# Tuning a minibinder against a DUF3077 domain-containing protein

Target sequence: MTTDNGKTPLTPGKTRFYQGEGKDAQPLFCIEPGIPCQHAREQASELMDYVRHLTLVGVMDEDPRMVWAAHYLSALAKALMDDAELGMAH

Starting binder: EKLIKFNPNALTPEQRERLGERAERLSERLERLEKKIEEGTASSAEKLIVKVIKFLKKIFKVDDDPSEPFQAIAIIFDILND

Structure prediction before any mutation:
Amino acid sequence: MTTDNGKTPLTPGKTRFYQGEGKDAQPLFCIEPGIPCQHAREQASELMDYVRHLTLVGVMDEDPRMVWAAHYLSALAKALMDDAELGMAH
Amino acid sequence: EKLIKFNPNALTPEQRERLGERAERLSERLERLEKKIEEGTASSAEKLIVKVIKFLKKIFKVDDDPSEPFQAIAIIFDILND
């Protein structure tokens, strides 16, 4: 991705996830617009570190709830990365 | 800082009521876990859960109601009860 000097690419706030129920299902979550894309990527990296620890604890303790938590945190990380990619693409 | 917006309007009124009850229980559980950490009696898994919850509280945008970050977190952890 190429940026102009002095411009910081920002998330457009277009990535939505986890649909609601019913005919008019709306997403439960949406990435906030206006976040510096580099910051969104850094936060996604931190989320993936939690994912790594939760999967380890889930295996070691035989606790699938930790693995499910890791699954949902990874969805948050992916949403941040996807929206940041959109922002860096203009 | 807030990175993710939670949209409670995607839920039915019944779902929102149940979520409010779960969010209160989650908030109470966090308080108890924080006390265990202060006392040195928390397990590694309990310490990890507290770190995760605190991180999630920081990233969810819910400006209308201070309890709404716990609602978003409760959705994520509610699936663990099934």

All structures and outcomes here are computed, with each effect inferred by comparing predicted interfaces rather than measured.

## The binder's loops and helices

Step 1 makes L3V, I76V and I79P. Binder L3 rests on target I35, Q43 and L80, while I76 meets target Y72 and I79 grazes it. Should these edits go into affinity maturation?

Result: Yes, predicted binding improves, and this design becomes the parent, the base for further edits. V3 keeps the leucine's contacts, including a backbone hydrogen bond to target E32. V76 adds target F29, and P79 meets M66 and forms a backbone hydrogen bond with R65. The binder's third helix may sit more snugly, though no edit is isolated.

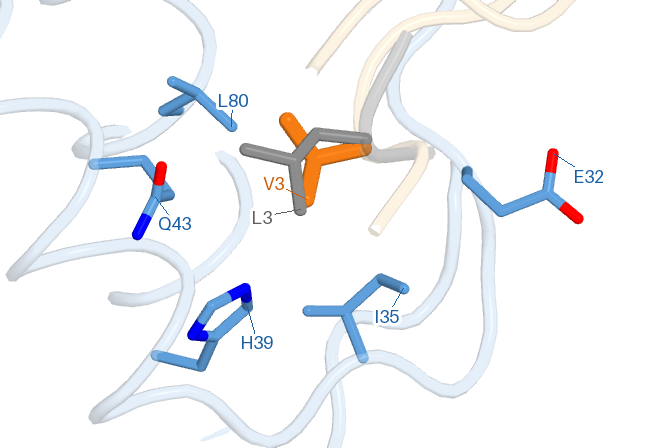
L3V beside target E32, I35, H39, Q43 and L80, with the old side chain gray, the new one orange and target residues blue. Only one of the repeated predictions is pictured each time, with dashes for its possible hydrogen bonds; a bond that most other predictions lack is treated as absent in the text.

Step 2 makes V52I and D63G. Binder V52 lies against target Y50, and D63 has no lasting contact. Would you expect the pair to destabilise the complex?

Result: No, the complex is predicted to be more stable, and both edits join the parent. I52 reaches target L54 and L73 as well as Y50, while G63 makes no contact. Isoleucine's extra carbon plausibly fills a hydrophobic gap, though glycine could also relax its loop.

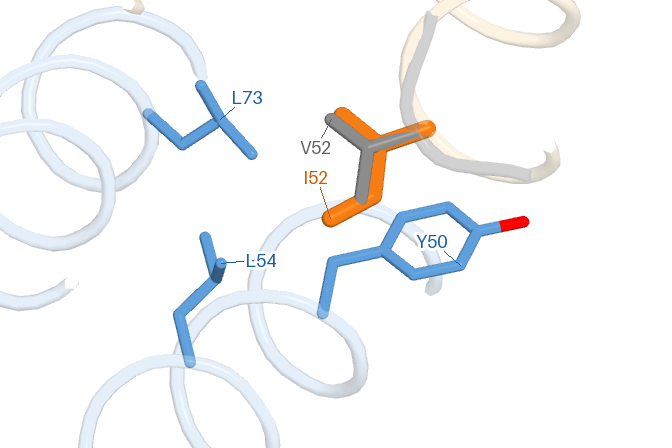
V52I with target Y50, L54 and L73.

Step 3 makes E1L, V3Y and A72W. Binder E1 brushes target I35 and H39, V3 sits on I35, Q43 and L80, and A72 touches F29. How does predicted affinity change?

Result: It falls sharply, so the parent stays. The aromatic replacements keep the same partners and L1 only brushes H39, but binder I4 loses target L80. Bulky rings may crowd sites suited to smaller residues.

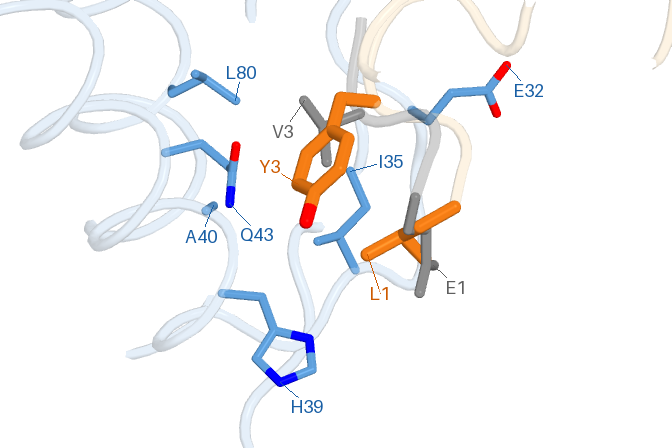
V3Y and E1L near target E32, I35, H39, A40, Q43 and L80.

Step 4 makes T12S and Q15E, at binder positions with no persistent target contact. Is this variant predicted to improve on the parent?

Result: No, they are roughly equal, and the parent stays. Neither new residue engages the target, which probably explains the tolerance, although binder I4 loses target F17.

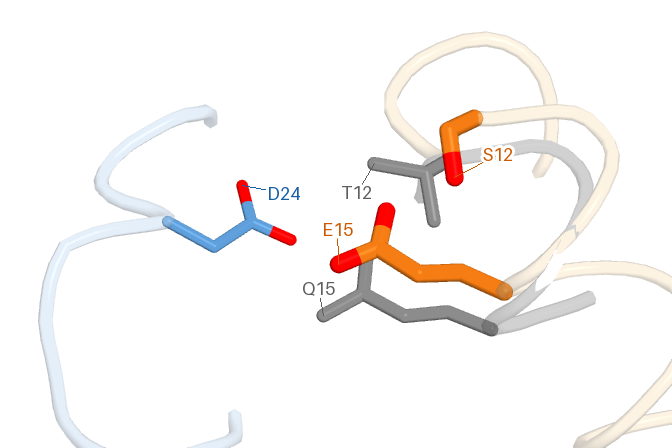
Q15E and T12S, shown with target D24.

## Packing along the second and third helices

Step 5 makes F55V and V76T. Binder F55 spreads across target Q43, E46, L47 and Y50, and V76 meets target L76. Are these edits worth taking forward?

Result: No, they seem to undermine predicted binding badly. V55 retains only Y50, and T76 just skims target Y72 and L73. Valine cannot cover a ring's area, and threonine brings a hydroxyl to an oily patch, so either could be costly.

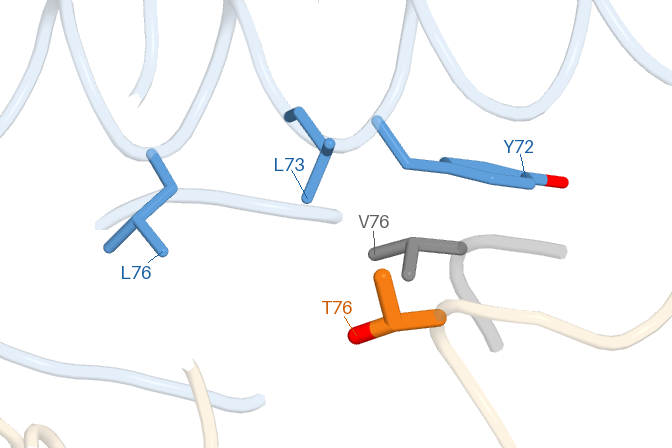
V76T with target Y72, L73 and L76.

Step 6 makes P69T and D78Q. Binder P69 has no regular target partner, and D78 grazes target R65. Would you expect a less stable complex?

Result: No, predicted stability stays about the same, and the parent is kept. Neither new side chain holds a contact. Binder Q15 gains a hydrogen bond to target E21 while I75 loses target L28, changes that may offset each other.

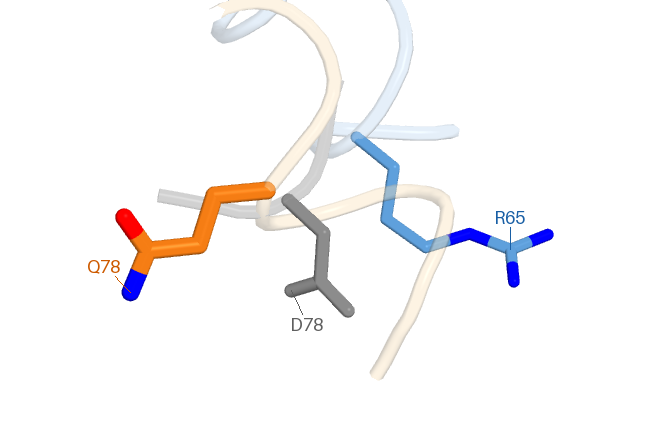
D78Q with target R65.

Step 7 makes V3L and L48W. Binder V3 contacts target I35, Q43 and L80, and L48 lies on H53 and L54. What happens to predicted affinity?

Result: It holds steady, and the parent stays. L3 keeps valine's partners, while W48 trades target L54 for Y50. Both sites appear to accept some variation in hydrophobic shape.

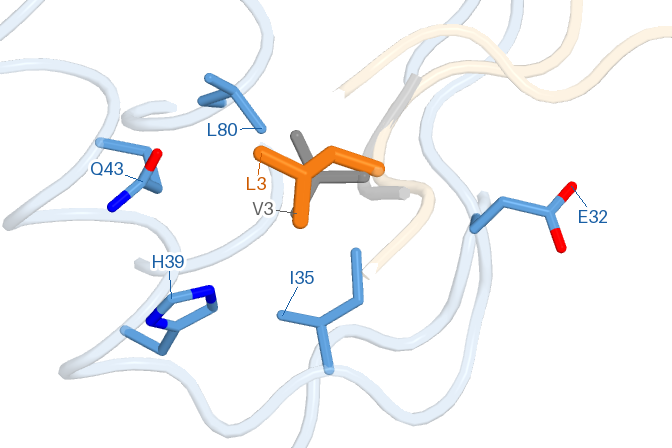
V3L among target E32, I35, H39, Q43 and L80.

## The paired strands and the hydrophobic face

Step 8 makes F6V and A72V. Both original binder residues touch F29 on the target's strand. Is the variant predicted to beat the parent?

Result: No, it is a step backward. Both valines still reach F29, but binder V3 loses target Q43 and I4 loses target L80. Changing the shapes around F29 may shift the binder's neighbouring N-terminal segment.

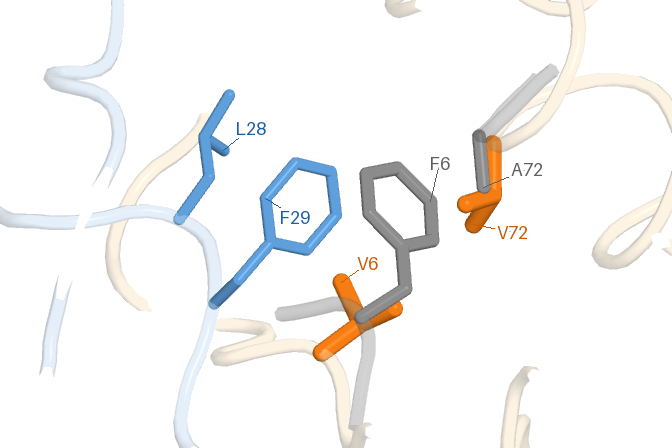
F6V and A72V beside target L28 and F29.

Step 9 makes F6L and F55L. Binder F6 leans on target F29, and F55 covers Q43, E46, L47 and Y50. Should these leucines go into affinity maturation?

Result: No, predicted binding suffers greatly. Binder L6 adds target L28, but L55 and V3 both lose target Q43. With most contacts surviving, the size of the drop is hard to explain, though flat rings may fit these surfaces better.

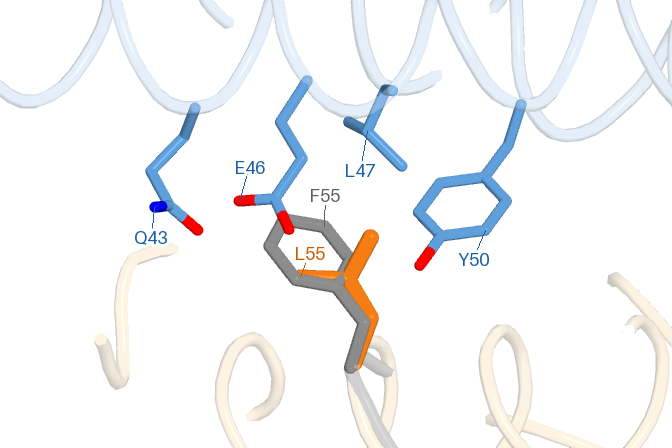
F55L against target Q43, E46, L47 and Y50.

Step 10 makes F6M and L48Q. Binder F6 contacts target F29, and L48 contacts H53 and L54. Would you expect this to destabilise the complex?

Result: Yes, the modelled complex is less stable, and the edits are dropped. M6 touches target L28 and F29, while Q48 keeps only H53. Tryptophan also gave up L54 without a net penalty, so glutamine's polarity or the loss of the F6 ring is a likelier cause.

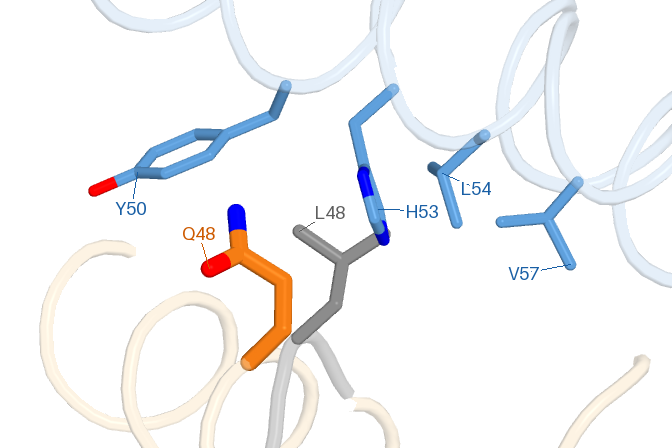
L48Q with target Y50, H53, L54 and V57.

Step 11 makes F55D and V76L. Binder F55 spans target Q43, E46, L47 and Y50, and V76 touches target L76. Where does predicted affinity go?

Result: Steeply down, so the parent stays. D55 hydrogen-bonds to target Y50 but abandons the other partners, and the binder's new L76 moves to target Y72. A carboxylate near target E46 is probably a poor exchange for broad aromatic packing.

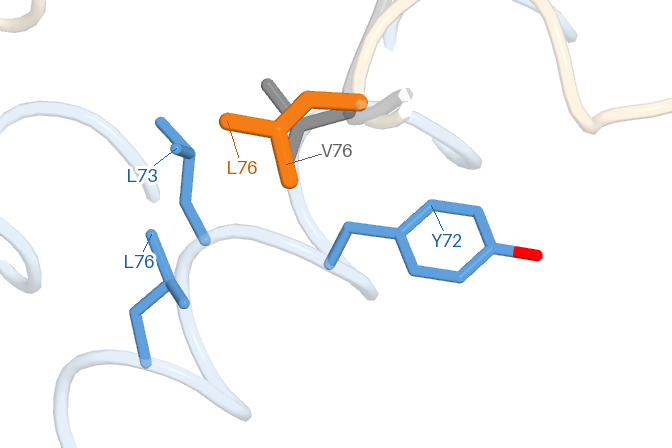
V76L beside target Y72, L73 and L76.

Step 12 makes L11I, F60H and I75V. Binder L11 meets target L28, F60 meets F29 and L76, and I75 meets L28 and F29. Is this a predicted improvement on the parent?

Result: No, it is far worse. I11 merely brushes L28, H60 merely brushes F29, and V75 keeps only L28. Together the edits seem to thin the hydrophobic cover over the target's strand.

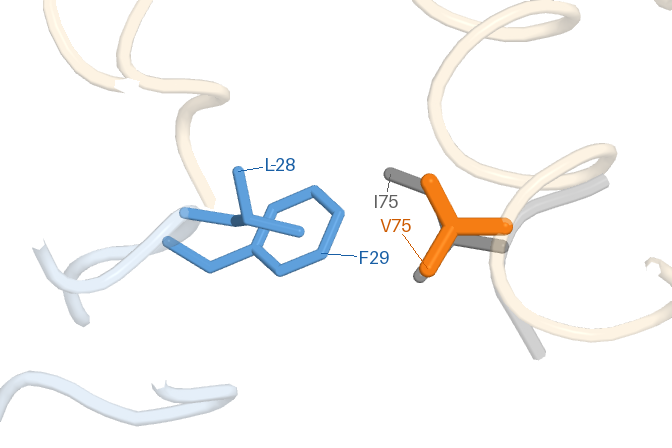
I75V with target L28 and F29.

Step 13 makes K5Y, F6V and L11E. Binder K5 shares a backbone hydrogen bond with target C30, F6 touches F29, and L11 touches L28. Should these edits be carried forward?

Result: No, predicted binding weakens greatly. Y5 keeps the bond and adds packing on target C30, I31 and E32. V6 still meets F29, but E11 hardly reaches L28. Placing a charge beside that leucine, along with removing the F6 ring, may outweigh the added packing.

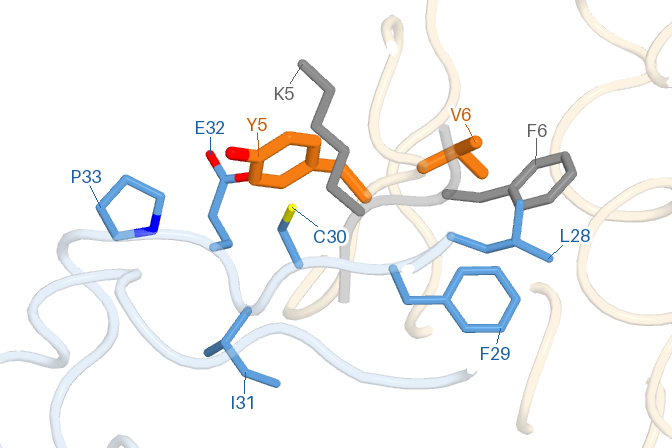
K5Y and F6V along target L28, F29, C30, I31, E32 and P33.

Step 14 makes F6I, N7T and K51V. Binder F6 rests on target F29, N7 hydrogen-bonds to the backbone of P27 and L28, and K51 skims Y50. Would you expect the complex to lose stability?

Result: Yes, by a wide predicted margin, and the parent stays. I6 keeps F29, T7 adds a hydrogen bond to the F29 backbone, and V51 settles against Y50. However, binder V3 loses target Q43 and A10 loses Q26. The contacts explain little, but replacing F6 again accompanies a decline.

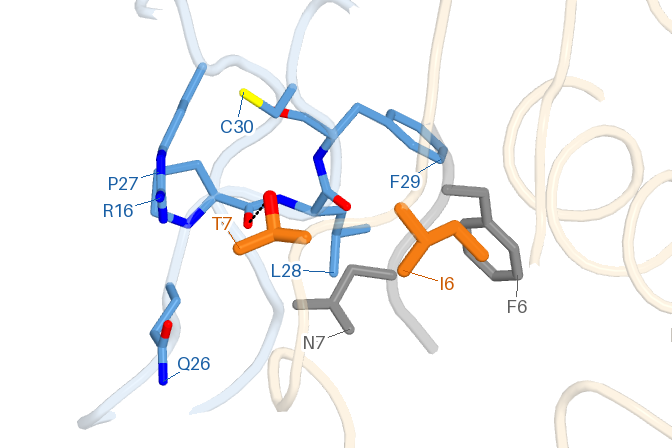
N7T and F6I near target R16, Q26, P27, L28, F29 and C30.

## The binder's two ends

Step 15 makes F77L and D78Q. Binder F77 sits on target A69, and D78 brushes R65. How does predicted affinity respond?

Result: It rises, and this design becomes the parent. L77 has no stable contact, but Q78 now lies against target Y72, and binder L80 gains target M66 and A69. Since D78Q brought no net gain alongside P69T, removing the ring may be what lets the helix end settle, though F77L is never tested alone.

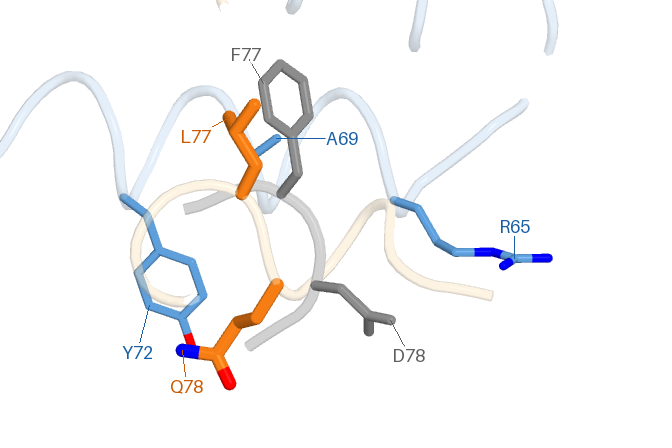
F77L and D78Q with target R65, A69 and Y72.

Step 16 makes V76R and L80I. Binder V76 now nestles among target F29, L73 and L76, and binder L80 contacts R65, M66 and A69. Is the variant predicted to surpass the parent?

Result: No, it falls behind. R76 contacts only target Y72, and I80 just grazes R65 and M66. A long, charged arginine probably suits the hydrophobic pocket poorly, and the looser packing at binder position 80 may add to the cost.

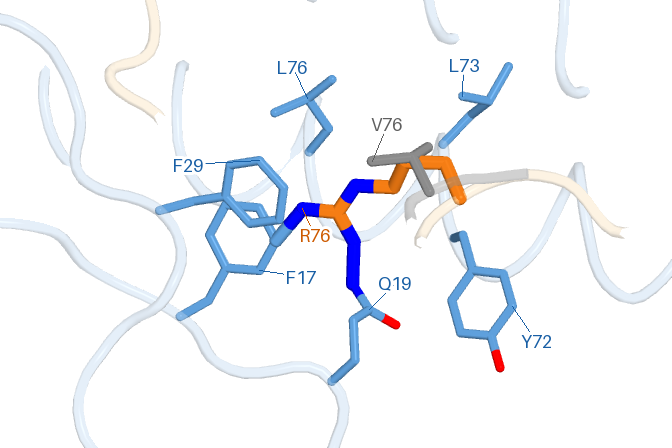
V76R with target F17, Q19, F29, Y72, L73 and L76.

Step 17 makes K2E and V76I. Binder K2 lightly touches target E32 and I35, and V76 contacts F29, L73 and L76. Should these edits go into affinity maturation?

Result: They are optional, as predicted binding seems unaffected, and the parent stays. E2 remains peripheral, while I76 keeps valine's partners and adds target Y18 and Y72. The pocket appears to accept either beta-branched hydrophobic residue.

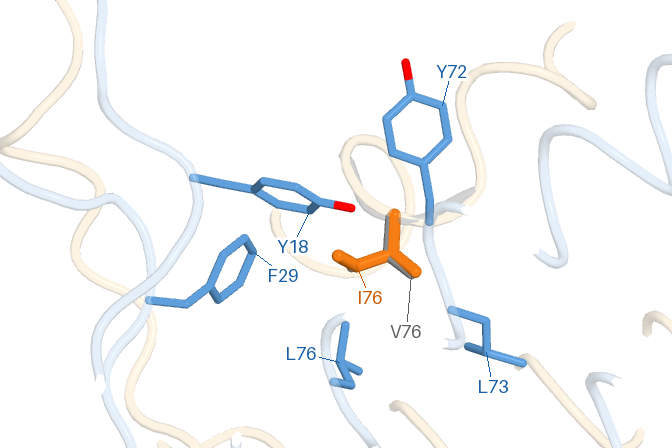
V76I among target Y18, F29, Y72, L73 and L76.

## What the target wants from a binder

The best design comes from step 15 and carries L3V, V52I, D63G, I76V, F77L, D78Q and I79P. Its modelled interface is confident, and it is predicted to bind far better than the start.

Final binder: EKVIKFNPNALTPEQRERLGERAERLSERLERLEKKIEEGTASSAEKLIVKIIKFLKKIFKVGDDPSEPFQAIAIVLQPLND

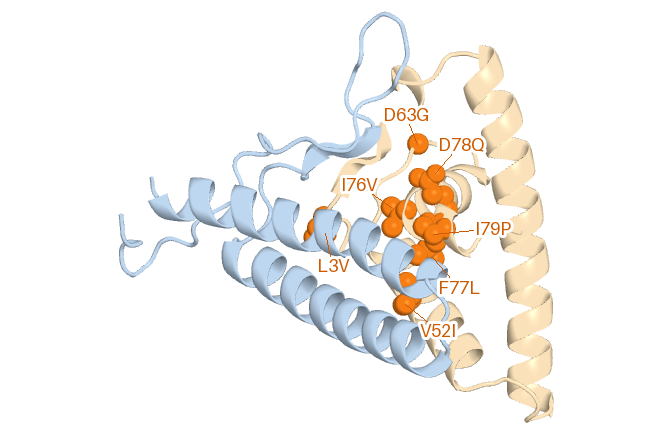
The final complex, with the target pale blue, the binder pale orange and side chains that differ from the start as orange spheres.

The predictions favor backbone pairing of binder positions 3, 5 and 7 with target E32, C30 and L28, with hydrophobic cover around it. Binder I4, F6, L11, F60, A72 and I75 supply that cover over target L28 and F29, and K61 adds a salt bridge to target E32.

On the target's helices, they favor binder F55 across Q43, E46, L47 and Y50, and I52 against Y50, L54 and L73. Binder position 3 suits valine or leucine, 48 leucine or tryptophan, and 76 valine or isoleucine. Binder Q78, P79 and L80 cover the stretch from target R65 to Y72, with leucine at position 77.

Because edits come in groups, the warnings are inferences. The predictions argue against replacing binder F6 or F55, enlarging A72, and putting polar or charged side chains at 11, 48, 60 or 76. Extra hydrogen bonds do not appear to repay lost hydrophobic fit.